Student: The target is the carrier domain of nonribosomal peptide synthetase 5 from Aspergillus fumigatus: ERGLGAVESVRRGLSHVLRLPESQILPASSFRHLGGHSLAAVMLVSVLRRMGFGISVAEVLLLDTVENIAAAVVELS

The starting binder is an antibody Fv: VH: QVQLQESGAEVMKPGASVKISCKATGYSITDHKIEWMKQRPGGGLEYIGEIDPKYDIIYYNEKFKGKATFTADTSSNTAYMQLSSLTSEDSAVYYCARLTWEDGYWGQGTTLTVSS VL: DIELTQSPATLSVTPGDSVSLSCRASQSISDRLHWYQQKSHEPPRLLIKYASTLQSGIPSRFSGSGSGTDFTLSINSVETEDFGMYFCGQLLQLPLTFGGGTKLEIK

A model of the two together, with the target as the first chain:
Amino acid sequence: ERGLGAVESVRRGLSHVLRLPESQILPASSFRHLGGHSLAAVMLVSVLRRMGFGISVAEVLLLDTVENIAAAVVELS
Amino acid sequence: QVQLQESGAEVMKPGASVKISCKATGYSITDHKIEWMKQRPGGGLEYIGEIDPKYDIIYYNEKFKGKATFTADTSSNTAYMQLSSLTSEDSAVYYCARLTWEDGYWGQGTTLTVSS
Amino acid sequence: DIELTQSPATLSVTPGDSVSLSCRASQSISDRLHWYQQKSHEPPRLLIKYASTLQSGIPSRFSGSGSGTDFTLSINSVETEDFGMYFCGQLLQLPLTFGGGTKLEIK
């Protein structure tokens, strides 16, 4: 859904990919600690792209937290 | 309310292909993933893979790559799984499912018998 | 792949007994374990989600516990409709995986 902020988009994307309620995904939450791996990162990148945000798999894995991932996304037009 | 209705039982010869349908009612298949499972008689559940029409993502369990192919038809609200090059090892009940963080819905199962 | 190992393979009990079913994961999955019931000729039915949360519409005699690698489904005072197969499953990582099941049967 376009129109969400980057943090909310990352949270919603992670909720979908990892099958977790959004309430369990906080800005400081760790992608890896929530159960994220390289395949989940690939899926998250695809989901974020559909929400209008670009980021690489490598960036998701490196930055790890919701807030750091959200800070690194690039708005797509 | 949410229901997944699968196509009927199939009896097939080795080497053939079969296409199992999973029709959703009570929601649009463009909103959720559909998972596919295999269960042999007396056995556990084996995940074949999933299709996510919302985000155009398909994942196949490595064990089933080349065996299973997923498609979805949004106009009929139906997901499909095709199984190719059938052998007796493909004889099983096949389920489609919608498994979210909140709930889980399963089709009634499609029995496939592959015999020579 | 995350392996789930269930034990025992079969439990034979009399209605009214209380039982515990075990599921062990090959690696930590925190609380990301779900329990399903499957009666003869039916699809699986979700009982417990996230190790301990009872699904809506499931009787309170069912409960779940555990975290990490060791999980337990408990049935307090088994009723006749409870006989059947019980599976644990993890939806954390692809491929999704399920345990081999525990058959709960009448003694």

Where do they meet?

Tutor: On a mostly helical patch around target R19. I call the binder's heavy and light chains HC and LC, numbering each sequentially. HC E35 and E50 form salt bridges with target R19, while CDR-H2 lies across target H16, L39, M43, S46, V47 and R50. The light chain reaches the target's L18 to L20, L34, G35, H37, L39 and M43. All structures and outcomes here are computed, not measured.

Student: What does HC E35Y/E50T/Y55F do?

Tutor: It ranks far worse than the start, with no reliable pose. Both acids paired with target R19 are gone, probably leaving its charge poorly compensated. HC Y55, which lies against target H16, V47 and R50, also loses its hydroxyl, so the blame cannot be divided.

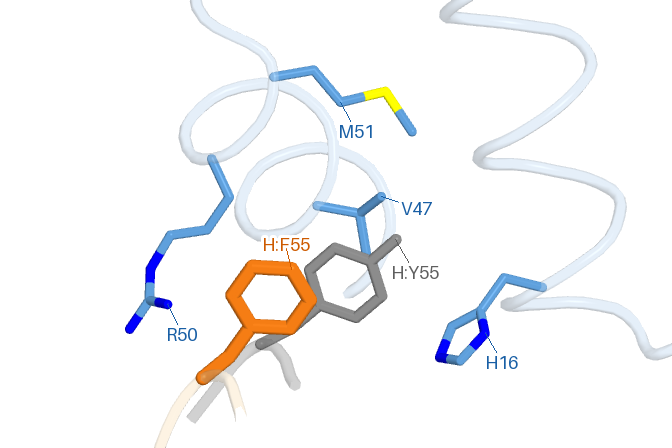
HC Y55F overlaid on the earlier pose near target H16, V47, R50 and M51, with the old side chain gray, the new orange and the target blue. Here and below, any dashes link polar atoms that lie close in one sampled model; a bond that most other predictions lack is treated as absent in the text.

Student: And HC Y59L with LC Y50D?

Tutor: This mutant ranks worse. HC L59 still touches target L39, but LC D50 loses the tyrosine's hydrogen bond to the target R19 backbone, perhaps being too short. New contacts from LC L94 to target H37 and LC L96 to target R19 do not compensate.

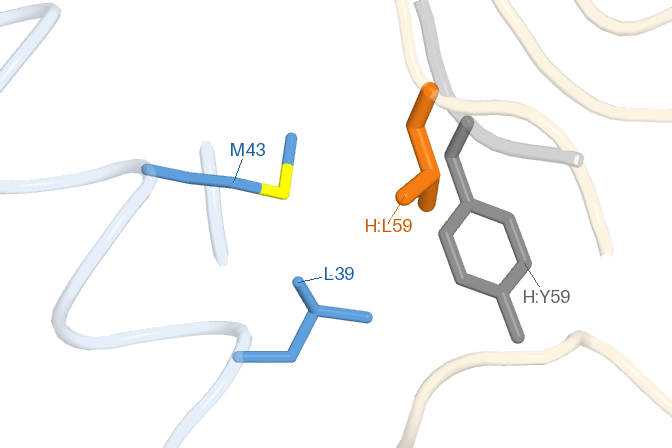
HC Y59L beside target L39 and M43.

Student: How about HC Y55R/Y59N?

Tutor: Far worse, and its placement is uncertain. Both CDR-H2 rings give way to polar side chains. Arginine would bring positive charge near target R50, and asparagine offers target L39 little nonpolar surface; either could hurt.

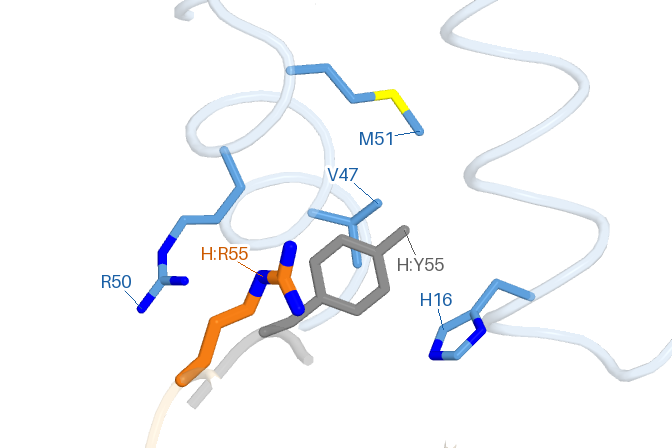
HC Y55R on the earlier pose, with target H16, V47, R50 and M51.

Student: What about HC K54Y with LC Q93Y?

Tutor: The pair ranks worse. HC K54 only grazes target R50, whereas Y54 makes a backbone hydrogen bond with it. LC Y93 rests on target H37 as the glutamine does. These contacts don't explain the decline.

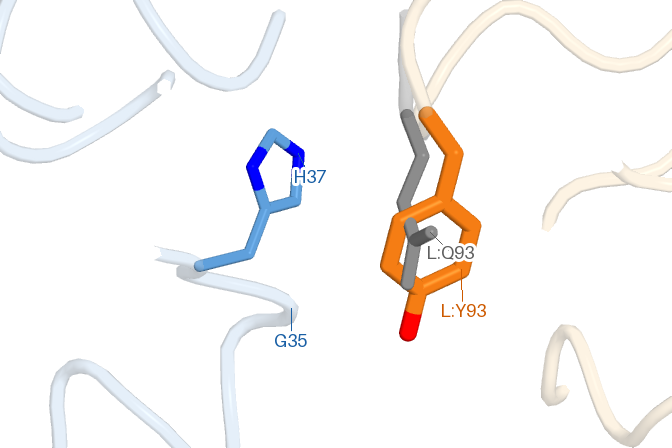
LC Q93Y near target G35 and H37.

Student: How does HC K33R/D56F with LC L94M fare?

Tutor: It ranks better and becomes the working design. In CDR-H1, HC K33 simply leans on target H16; R33 hydrogen-bonds to its side chain and backbone and also lies against target R19, despite their like charges. HC F56 trades a salt bridge with target R50 for packing, and LC M94 keeps the contacts with target L39 and M43. Arginine's extra hydrogen-bond donors plausibly help, but no replacement is tested alone.

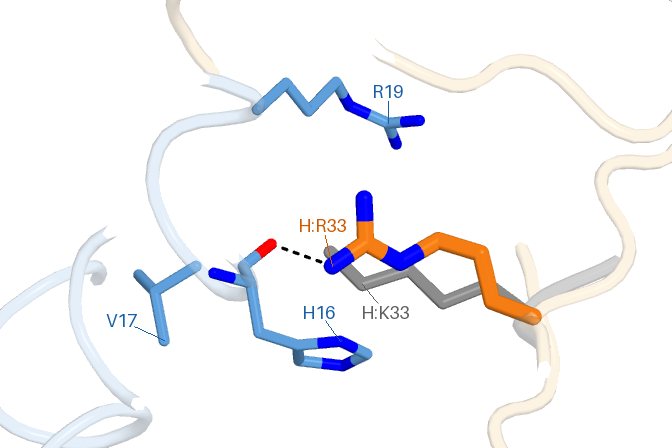
HC K33R with target H16, V17 and R19.

Student: From there, what about HC R33G/I57M?

Tutor: The ranking is far worse, with no dependable pose. Glycine has no side chain to bond with target H16. Methionine also replaces the branched HC I57 against target M43, which may contribute.

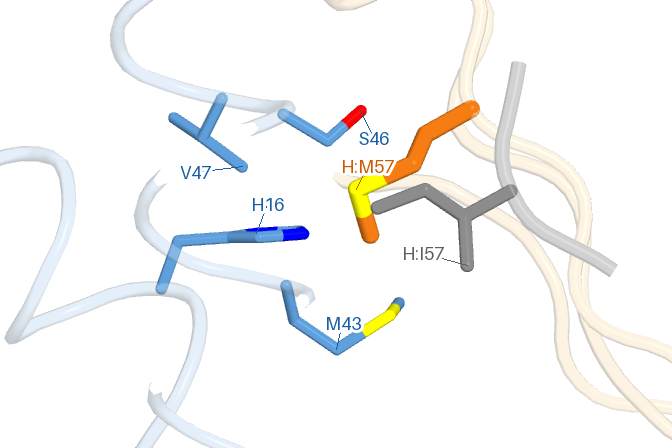
HC I57M among target H16, M43, S46 and V47.

Student: And LC R32H/Y50K?

Tutor: It ranks far worse and finds no convincing position. LC R32, in CDR-L1, hydrogen-bonds to the backbone of target L18 and L34, a span histidine probably cannot cover. Lysine at LC 50 would also put positive charge near target R19.

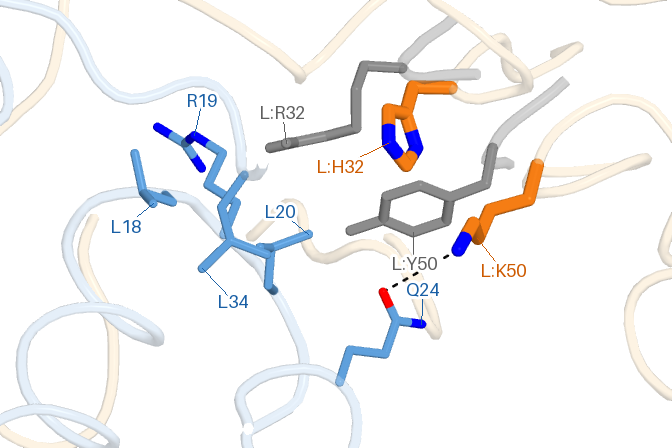
LC R32H/Y50K near target L18, R19, L20, Q24 and L34.

Student: What happens with HC R33Q/I34M/W101Q?

Tutor: This one ranks far worse, leaving no trustworthy contacts to read. It removes the arginine bonded to target H16 and the CDR-H3 tryptophan covering target R19, L20 and P21. HC I34 has no steady target contact, though replacing it could shift its loop. The effects are inseparable here.

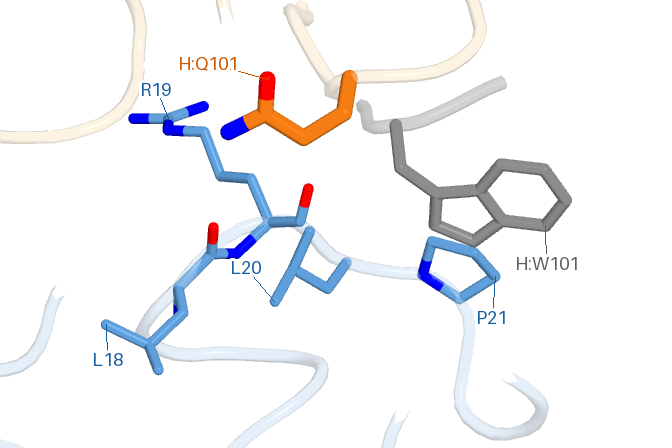
HC W101Q on the earlier pose, beside target L18, R19, L20 and P21.

Student: And HC I29S with LC R32L?

Tutor: Far worse than the working design, with the pose unresolved. Leucine's side chain cannot hydrogen-bond to the backbone of target L18 and L34, which again suggests that LC R32 matters. HC I29 makes no stable contact, but serine there might loosen CDR-H1.

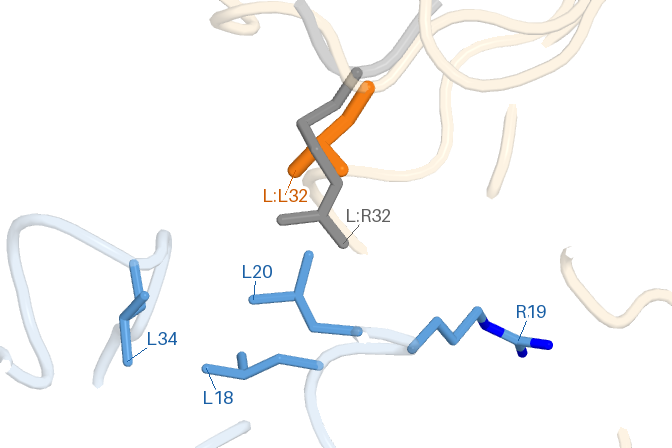
LC R32L on the earlier pose, with target L18, R19, L20 and L34.

Student: What about HC W101F with LC M94I?

Tutor: That ranks worse. HC F101 still covers target R19, L20 and P21, LC I94 still meets target L39 and M43, and LC L96 gains contact with target R19. The contacts offer no clear reason.

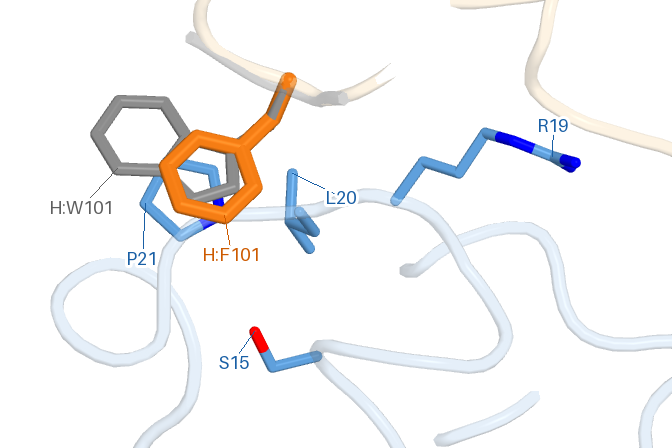
HC W101F near target S15, R19, L20 and P21.

Student: How does HC E50K/Y59Q with LC Y50I do?

Tutor: It ranks far worse, and no pose is credible. HC E50K turns a salt bridge with target R19 into likely repulsion. The mutant also gives up the ring on target L39 and the tyrosine bonded to the target R19 backbone, so charge may be only part of it.

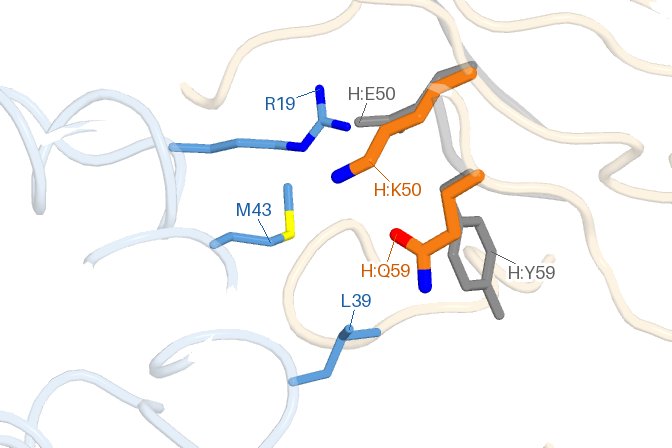
HC E50K/Y59Q on the earlier pose, with target R19, L39 and M43.

Student: And HC T30S with LC L96F?

Tutor: This pair ranks better and is carried forward. In CDR-L3, LC L96 only brushes target R19, while F96 packs against it. LC L91 loses contact with target R19, and LC Q93 with target H37. HC 30 has no steady contact either way. An aromatic face suits arginine's flat, charged end, so I suspect the ring helps, though it is not isolated.

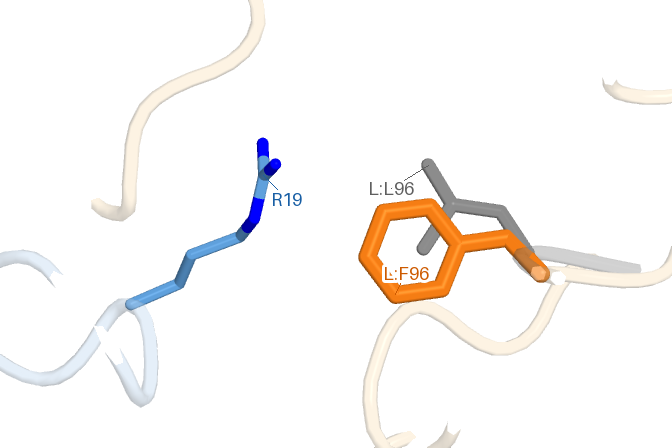
LC L96F beside target R19.

Student: What does HC W101Q with LC Y50F do?

Tutor: It ranks about the same, so the working design stays. HC Q101 gives up target P21 but keeps R19 and L20, adding backbone hydrogen bonds with target L18 and R19. LC F50 loses its hydrogen bond and rests on target L20. Elsewhere, HC E102 picks up target P21, LC Q93 regains target H37, and HC I57 leaves target S46. Gains and losses may cancel. This also suggests that HC W101Q alone does not explain the earlier drop with HC R33Q/I34M.

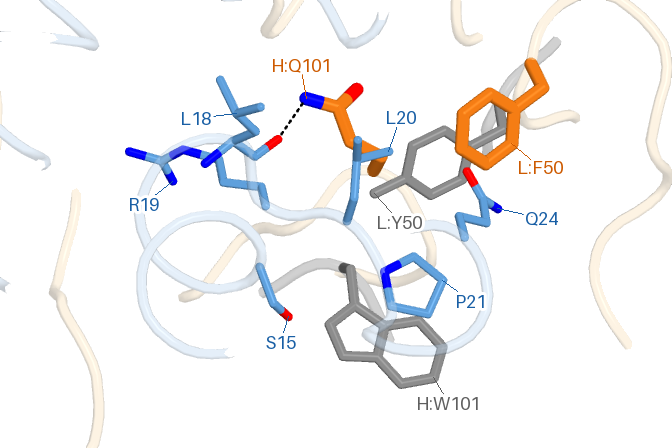
HC W101Q and LC Y50F with target S15, L18, R19, L20, P21 and Q24.

Student: How about HC K54R/I57Y with LC F96N?

Tutor: The result is far worse, without a settled pose. In the working design, HC K54 forms a salt bridge with target E1, which arginine could in principle keep. Likelier causes are tyrosine crowding target M43 and S46, or asparagine removing the ring from target R19.

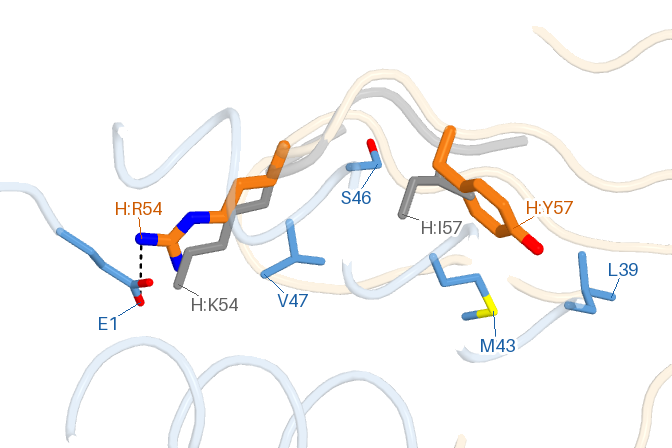
HC K54R/I57Y near target E1, L39, M43, S46 and V47.

Student: And HC H32Y/P53I?

Tutor: It ranks better, giving a new working design. Neither position touches the target steadily before or after, so contacts don't account for it. They neighbor HC R33 and D52, both bonded to target H16, and might adjust how those loops sit.

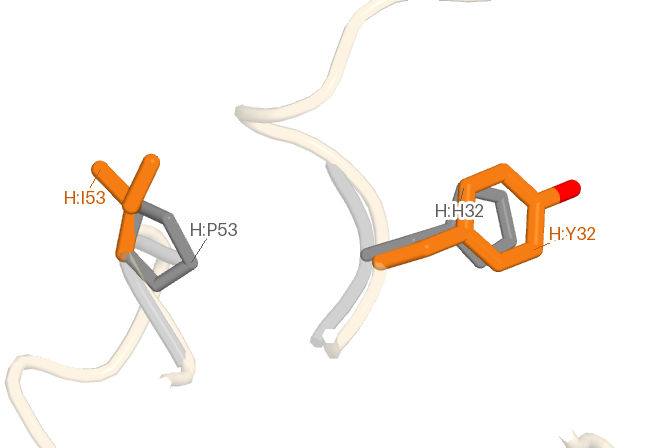
HC H32Y/P53I, with no target residue near enough to draw.

Student: What about HC Y55K/I57D?

Tutor: This mutant ranks far worse and cannot be placed reliably. HC Y55 now hydrogen-bonds to target E1 as well as covering H16, V47 and R50, while HC I57 sits on target M43 and S46. Putting charges against this partly nonpolar surface probably costs both packing and hydration.

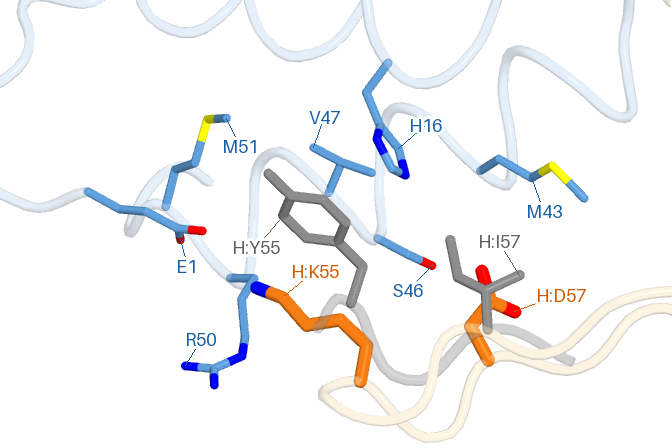
HC Y55K/I57D on the earlier pose, with target E1, H16, M43, S46, V47, R50 and M51.

Student: And HC R33N/E35Y?

Tutor: It ranks far worse, again with no firm pose. Asparagine is probably too short to reproduce arginine's bonds to target H16, and tyrosine cannot form the salt bridge with target R19.

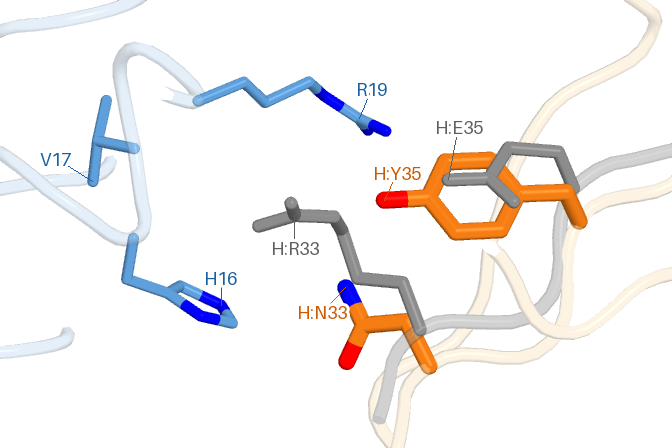
HC R33N/E35Y on the earlier pose, near target H16, V17 and R19.

Student: Which design is best overall?

Tutor: The one carrying HC T30S/H32Y/K33R/P53I/D56F and LC L94M/L96F. It ranks far better than the start, with a confidently predicted interface.

Its sequence is: VH: QVQLQESGAEVMKPGASVKISCKATGYSISDYRIEWMKQRPGGGLEYIGEIDIKYFIIYYNEKFKGKATFTADTSSNTAYMQLSSLTSEDSAVYYCARLTWEDGYWGQGTTLTVSS VL: DIELTQSPATLSVTPGDSVSLSCRASQSISDRLHWYQQKSHEPPRLLIKYASTLQSGIPSRFSGSGSGTDFTLSINSVETEDFGMYFCGQLLQMPFTFGGGTKLEIK

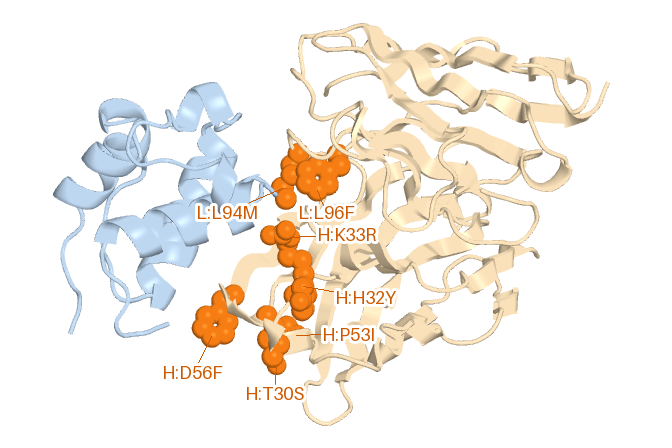
The final complex, with the target pale blue, the binder pale orange and side chains differing from the start as orange spheres.

Student: So what does this target want from a binder?

Tutor: The predictions favor surrounding target R19 with acids at HC 35 and 50 and an aromatic ring at LC 96. They favor arginine at HC 33, beside D52, for target H16, and arginine at LC 32 for the backbone of target L18 and L34. Along the target's L39 to R50 stretch, they prefer aromatic or nonpolar side chains: HC Y55, F56, I57 and Y59, and LC M94. HC K54 pairs with target E1. HC W101 and LC Y50 cover the stretch from target R19 to P21, although glutamine and phenylalanine together do about as well.

Avoid removing or reversing those acids, shortening either arginine, or putting charges at HC 55 and 57. Since every mutant combines replacements, these preferences are inferences, and real binding remains unknown.